Interviewer: The target is a ChrR-like cupin domain-containing protein: MTSVTVKESSSQTWEQVSEGVTRTSLRAEPGEKRVLIKIEAGRTYPQHSHATPDEVFVVAGTYCDPGVENGREFPAGAYLYYPPGSEHRASSPAGSEGCTILVWNSGK

The starting minibinder is: NRAARRRYSRRELERLARRFLRRVVRLYRDGRISKEELRRRVDEFEEEYGDDMVDVMTRVAREMMERERDPGYAPAFEIVLAAT

Backbone model:
Amino acid sequence: MTSVTVKESSSQTWEQVSEGVTRTSLRAEPGEKRVLIKIEAGRTYPQHSHATPDEVFVVAGTYCDPGVENGREFPAGAYLYYPPGSEHRASSPAGSEGCTILVWNSGK
Amino acid sequence: NRAARRRYSRRELERLARRFLRRVVRLYRDGRISKEELRRRVDEFEEEYGDDMVDVMTRVAREMMERERDPGYAPAFEIVLAAT
Repeated sequence: MTSVTVKESSSQTWEQVSEGVTRTSLRAEPGEKRVLIKIEAGRTYPQHSHATPDEVFVVAGTYCDPGVENGREFPAGAYLYYPPGSEHRASSPAGSEGCTILVWNSGK
Repeated sequence: NRAARRRYSRRELERLARRFLRRVVRLYRDGRISKEELRRRVDEFEEEYGDDMVDVMTRVAREMMERERDPGYAPAFEIVLAAT
């Protein structure tokens, strides 16, 4: 028997990662790690890199990353693929409305 | 993972997270595992217990880091918190 997993961001428990950055898990199975991240204007998710790729979809607001296209601003609907070994400085510009992004990796 | 799909209470997950974190942050602080190995162990631990553990780990790591008197542990907790 197969059942659909349903989660609503408004009903999730959001945990603070760092100042101005919160996160909630949508899925954590082998090879399927999916999170939603909210980043307040002017804040940056803690810098990191890792061996597996990350994919980012901008759900709402304005997203940027200083290491991507010289800090270009991306609106909702933008998709970014971070290849293995790349650095992630997921941010939202100062003066913006912040952003919400869906982040996942397709682990090995 | 599939075989271990039993459900855990929030309290059980918190106890598991604290025990796990005490062990791995000490290993990292003492130079016994690398940043990559710490990240790998965190990912595997969260995958074993599911997405509820991801949220619990975030909260417990923040609480432990805030209460920790030895600043040498801060880098380990920051790696844990940065994990996606």

Designer: All structures and effects here come from comparing computed predictions, not from measurement.

Interviewer: What do the binder swaps R39Q, E47R, V54A and T58S do together?

Designer: They are predicted to impair binding severely. Originally, R39 rests on target H50, E47 on target E29 and P30, V54 on target S25, and T58 on target E15. The mutant has no reliable placement, so no single swap can be blamed.

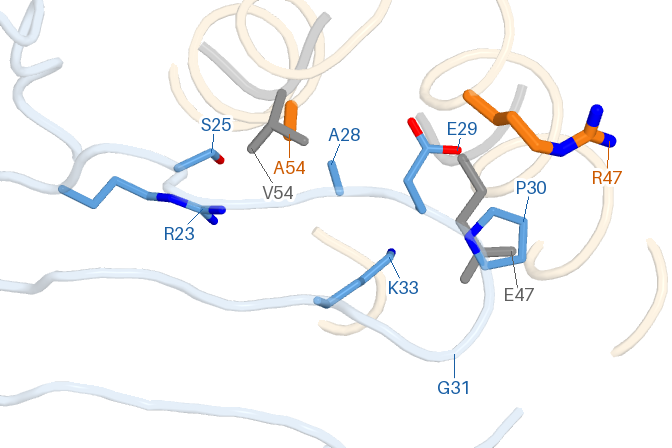
E47R and V54A near target S25, E29 and P30, with old side chains gray, new ones orange and target residues blue. Each close-up shows one of several predicted models, with close polar atoms joined by dashes; some don't hold up in repeat predictions, and the text doesn't count them.

Interviewer: And D51A, in helix 3?

Designer: It is predicted to improve binding, and becomes the reference, the design that further swaps build on. Alanine gives up a salt bridge to target K7 and contact with L26, but still sits against S25 and R27. A small neutral side chain may fit this strand better than a carboxylate.

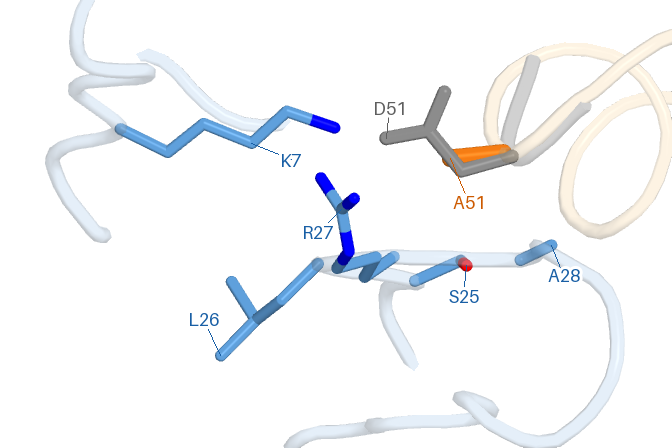
D51A beside target K7, S25 and R27.

Interviewer: What about R5G with R62S?

Designer: Predicted binding is greatly impaired, with no dependable pose. In the reference, R5 forms a salt bridge with target E29, while R62 hydrogen-bonds to the backbone of target Q16 and V17. Either loss could matter.

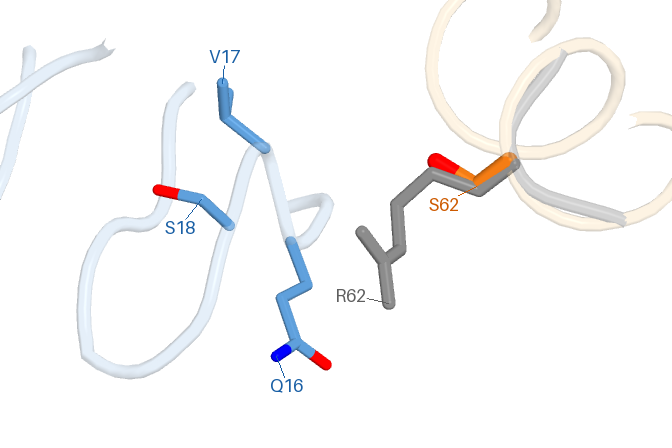
R62S overlaid on the reference pose, near target Q16 and V17.

Interviewer: How does T58Y fare alone?

Designer: It is predicted to impair binding sharply. Threonine lies against target E15 and hydrogen-bonds to R23. The mutant cannot be placed with confidence, perhaps because the rigid ring is too large here.

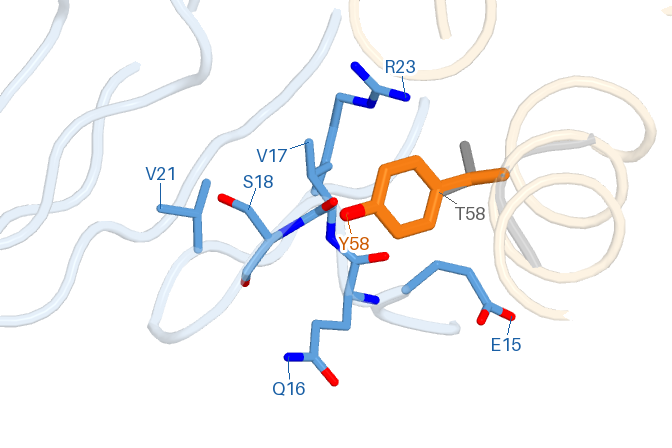
T58Y overlaid on the reference pose, near target E15 and R23.

Interviewer: And D55T with R62N?

Designer: The pair strongly impairs predicted binding and leaves the pose uncertain. Both original side chains hydrogen-bond to target backbone, D55 at S25 and R62 at Q16 and V17. The replacements may lack the reach.

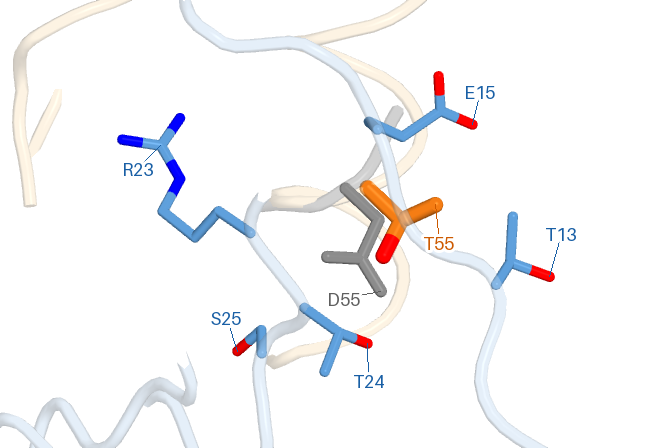
D55T beside target T24 and S25.

Interviewer: What happens with R39Q, E47Q, A83N and T84P?

Designer: This mutant is predicted to improve binding and becomes the reference. Q39 hydrogen-bonds to the backbone of target S49, which arginine only grazed, and Q47 stays against target E29 and P30. In the binder's tail, N83 adds a hydrogen bond to target K108, while P84 trades contact with target Y45 for a backbone bond to K33. The new bonds may help, but the credit belongs to the group.

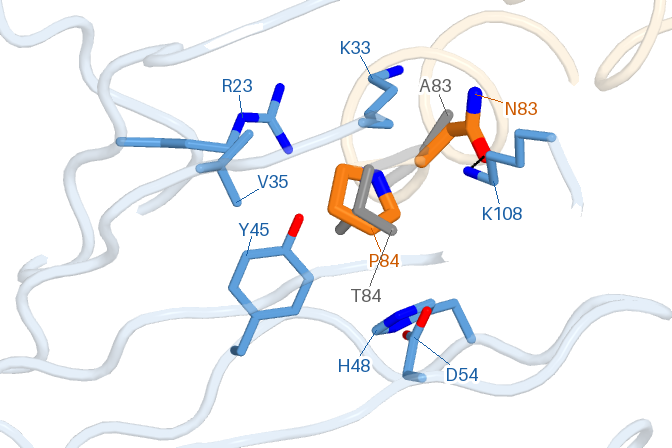
T84P and A83N among target R23, K33, Y45 and K108.

Interviewer: What does R62V do?

Designer: It impairs binding in the prediction. Arginine lies along target Q16 and V17 and bonds to the Q16 backbone, whereas valine hardly reaches them. That suggests a long polar side chain is useful here.

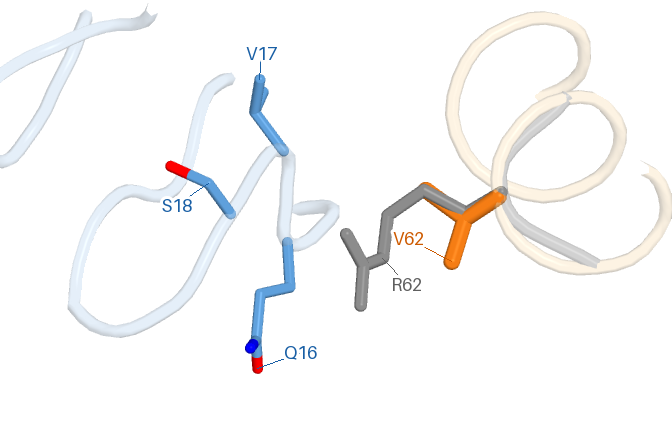
R62V beside target Q16 and V17.

Interviewer: And Q47S with N83R?

Designer: Together they are predicted to impair binding. S47 still touches target E29 and P30, but R83 loses the bond to target K108 and brings positive charge near target R23. P84 also loses its bond to target K33. Repulsion is a plausible contributor.

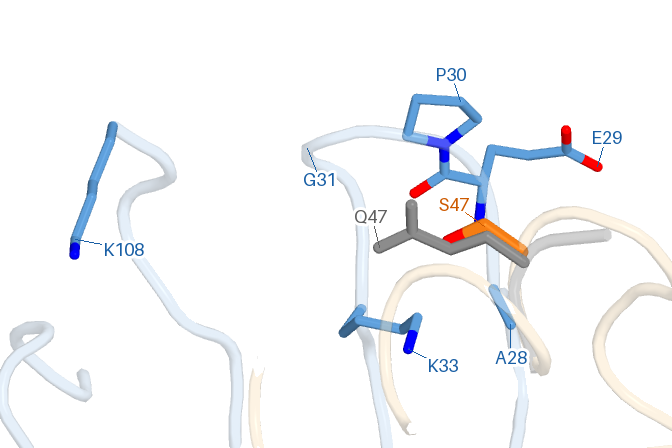
Q47S near target E29 and P30.

Interviewer: How about D43V and V54F?

Designer: Modelled binding is heavily impaired. F54 spreads across target R23, S25, K33 and V35, but V43 forfeits the salt bridges to target K33 and K108. The lost charge, the added bulk or both could be responsible.

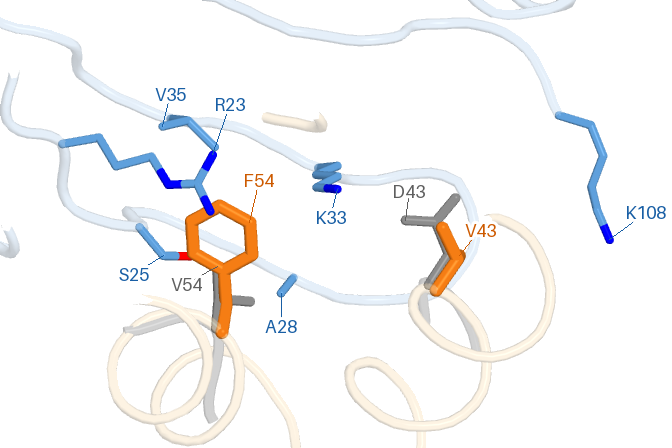
V54F and D43V with target S25, K33, V35 and K108.

Interviewer: What comes of D55N with M57T?

Designer: They are predicted to improve binding, and both enter the reference. N55 keeps the bond to the backbone of target S25, and position 57 has no lasting target contact before or after. Elsewhere, Q47 gains a bond to the backbone of target E29. The swapped residues' own contacts don't explain the gain.

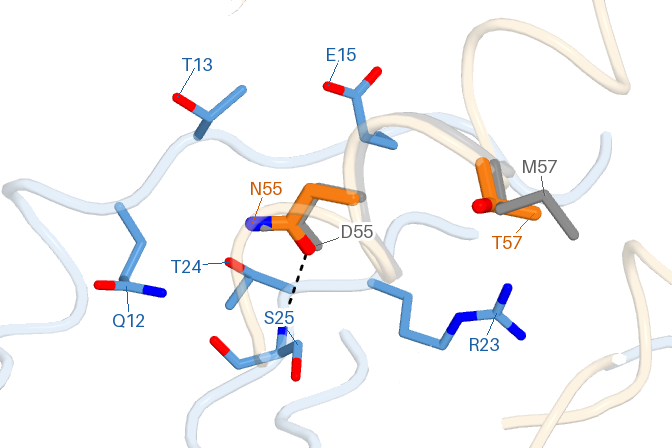
D55N and M57T with target R23, T24 and S25.

Interviewer: And Q39T plus E46L?

Designer: This pair is expected to impair binding. T39 loses the hydrogen bond to target S49, and L46 exchanges a salt bridge with target K33 for a glancing touch on A28. Helix 2 seems to benefit from its polar contacts.

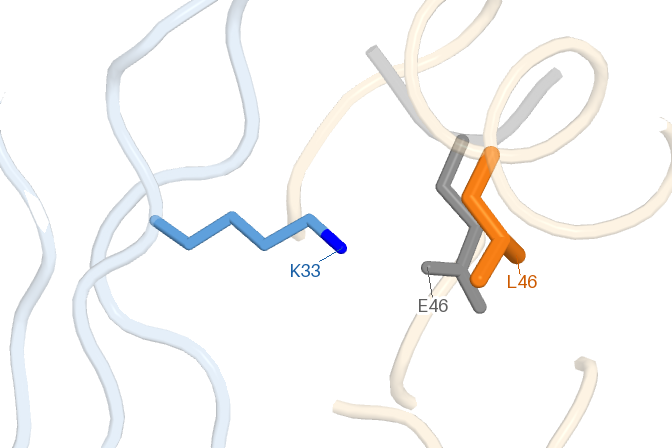
E46L beside target K33.

Interviewer: What about R2L, Q39E, Q47E and P84T?

Designer: Predicted binding is about unchanged, so the reference stays. L2 touches target M1, leaving behind both attraction to E29 and repulsion from R27. E39 and E47 lose their bonds to the backbone of target S49 and E29, while T84 settles against target R23 and Y45 and bonds to K108. Gains and losses may cancel.

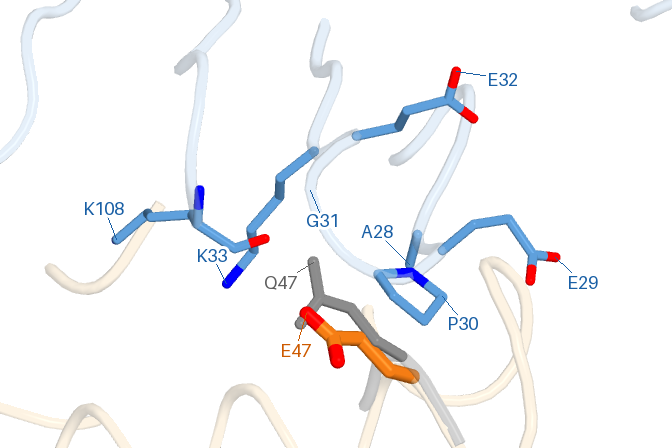
Q47E near target E29, P30 and K33.

Interviewer: And V54L, T58G, R59L and L81W?

Designer: They are predicted to impair binding badly, leaving no trustworthy pose. In the reference, V54 touches target S25, T58 and the L81 backbone bond to target R23, and R59 pairs with target E15. Glycine might also weaken helix 3, but the causes can't be separated.

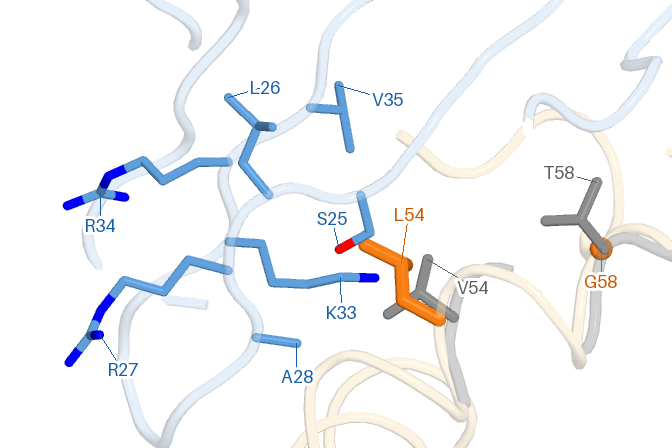
V54L and T58G overlaid on the reference pose, with target S25, K33 and V35.

Interviewer: How do R5H, V54A, L81A and P84Q fare?

Designer: Binding is greatly impaired in the prediction, and the placement is unresolved. The original residues meet target E29, S25, R23 and K33, respectively. Every mutant changing V54 has fared much worse, which hints that valine fits well, though it never changed alone.

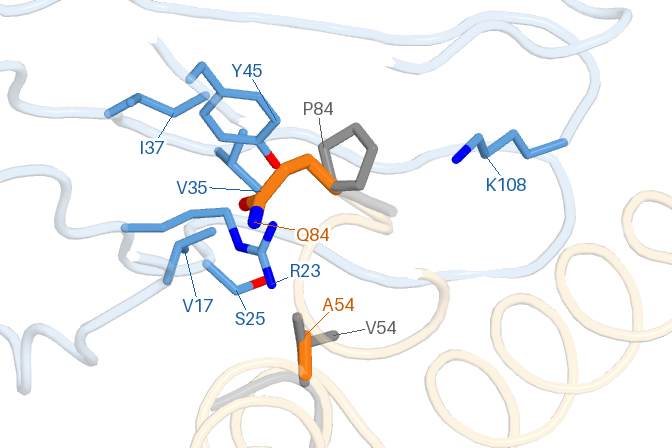
P84Q and V54A overlaid on the reference pose, with target S25, Y45 and K108.

Interviewer: What of R5Y with L81M?

Designer: These swaps impair predicted binding. Y5 loses the salt bridge to target E29, while M81 keeps its backbone bond to target R23. Binder K35 and Q39 both let go of target S49, so the cost may be indirect.

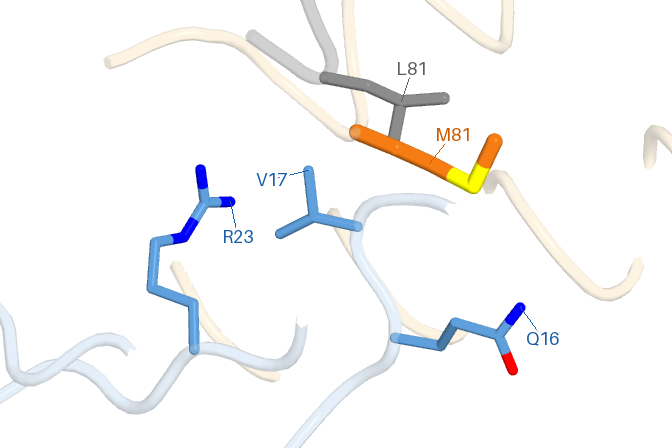
L81M near target V17 and R23.

Interviewer: And R5D with A74R?

Designer: Binding is predicted to stay much the same, and neither is kept. D5 loses the bridge to target E29, and position 74 has no stable target contact either way. That bridge therefore looks dispensable.

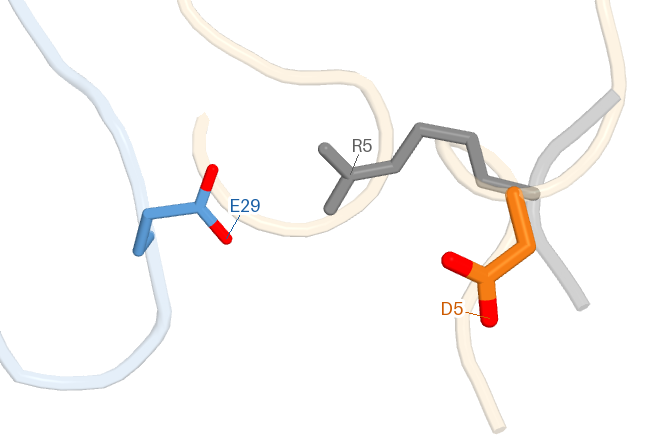
R5D with target E29.

Interviewer: What do Q47E and T58L give?

Designer: Little change in predicted binding, so the reference holds. E47 bonds to the backbone of target G31 instead of E29. L58 loses the hydrogen bond to target R23 but nestles against E15, V17 and R23. Flexible leucine may fit where tyrosine could not.

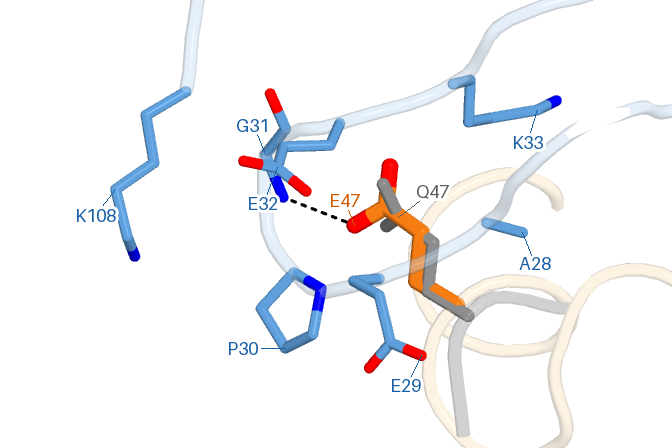
Q47E near target E29, G31 and K33.

Interviewer: Which design comes out best overall?

Designer: The one carrying R39Q, E47Q, D51A, D55N, M57T, A83N and T84P, which is predicted to bind far better than the start: NRAARRRYSRRELERLARRFLRRVVRLYRDGRISKEELQRRVDEFEQEYGADMVNVTTRVAREMMERERDPGYAPAFEIVLANP

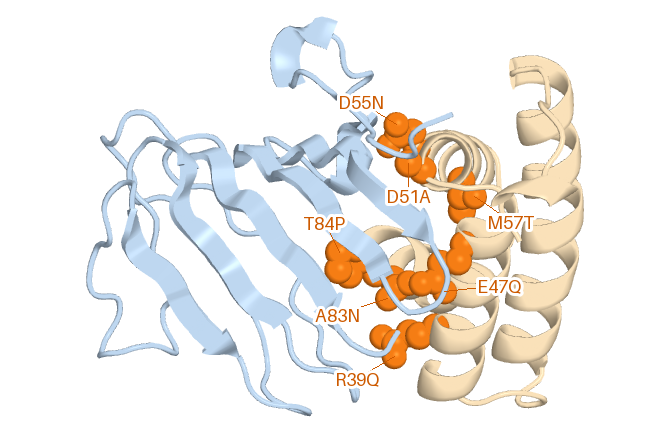
The final complex, with the target pale blue, the binder pale orange and side chains that differ from the start as orange spheres.

Interviewer: What does this target want from a binder?

Designer: On helix 2, the predictions favor acids at 43 and 46 facing target K33, with D43 also reaching K108. Glutamines at 39 and 47 suit the target backbone at S49 and E29, although these preferences all come from combined swaps.

On helix 3, they favor small alanine at 51, compact valine at 54 and a hydrogen-bonding asparagine at 55, all beside target S25. Position 58 takes threonine or apparently leucine, and long arginines at 59 and 62 reach target E15 and Q16. Binder residues 81 to 84 attach mainly through their backbone to target R23, Y45 and K33, with neutral N83 adding a bond to target K108.

The predictions argue against tyrosine at 58 and a short side chain at 62. Less certainly, they discourage resizing 54, replacing the helix 2 acids with hydrophobic residues, or placing positive charge at 83 beside target R23.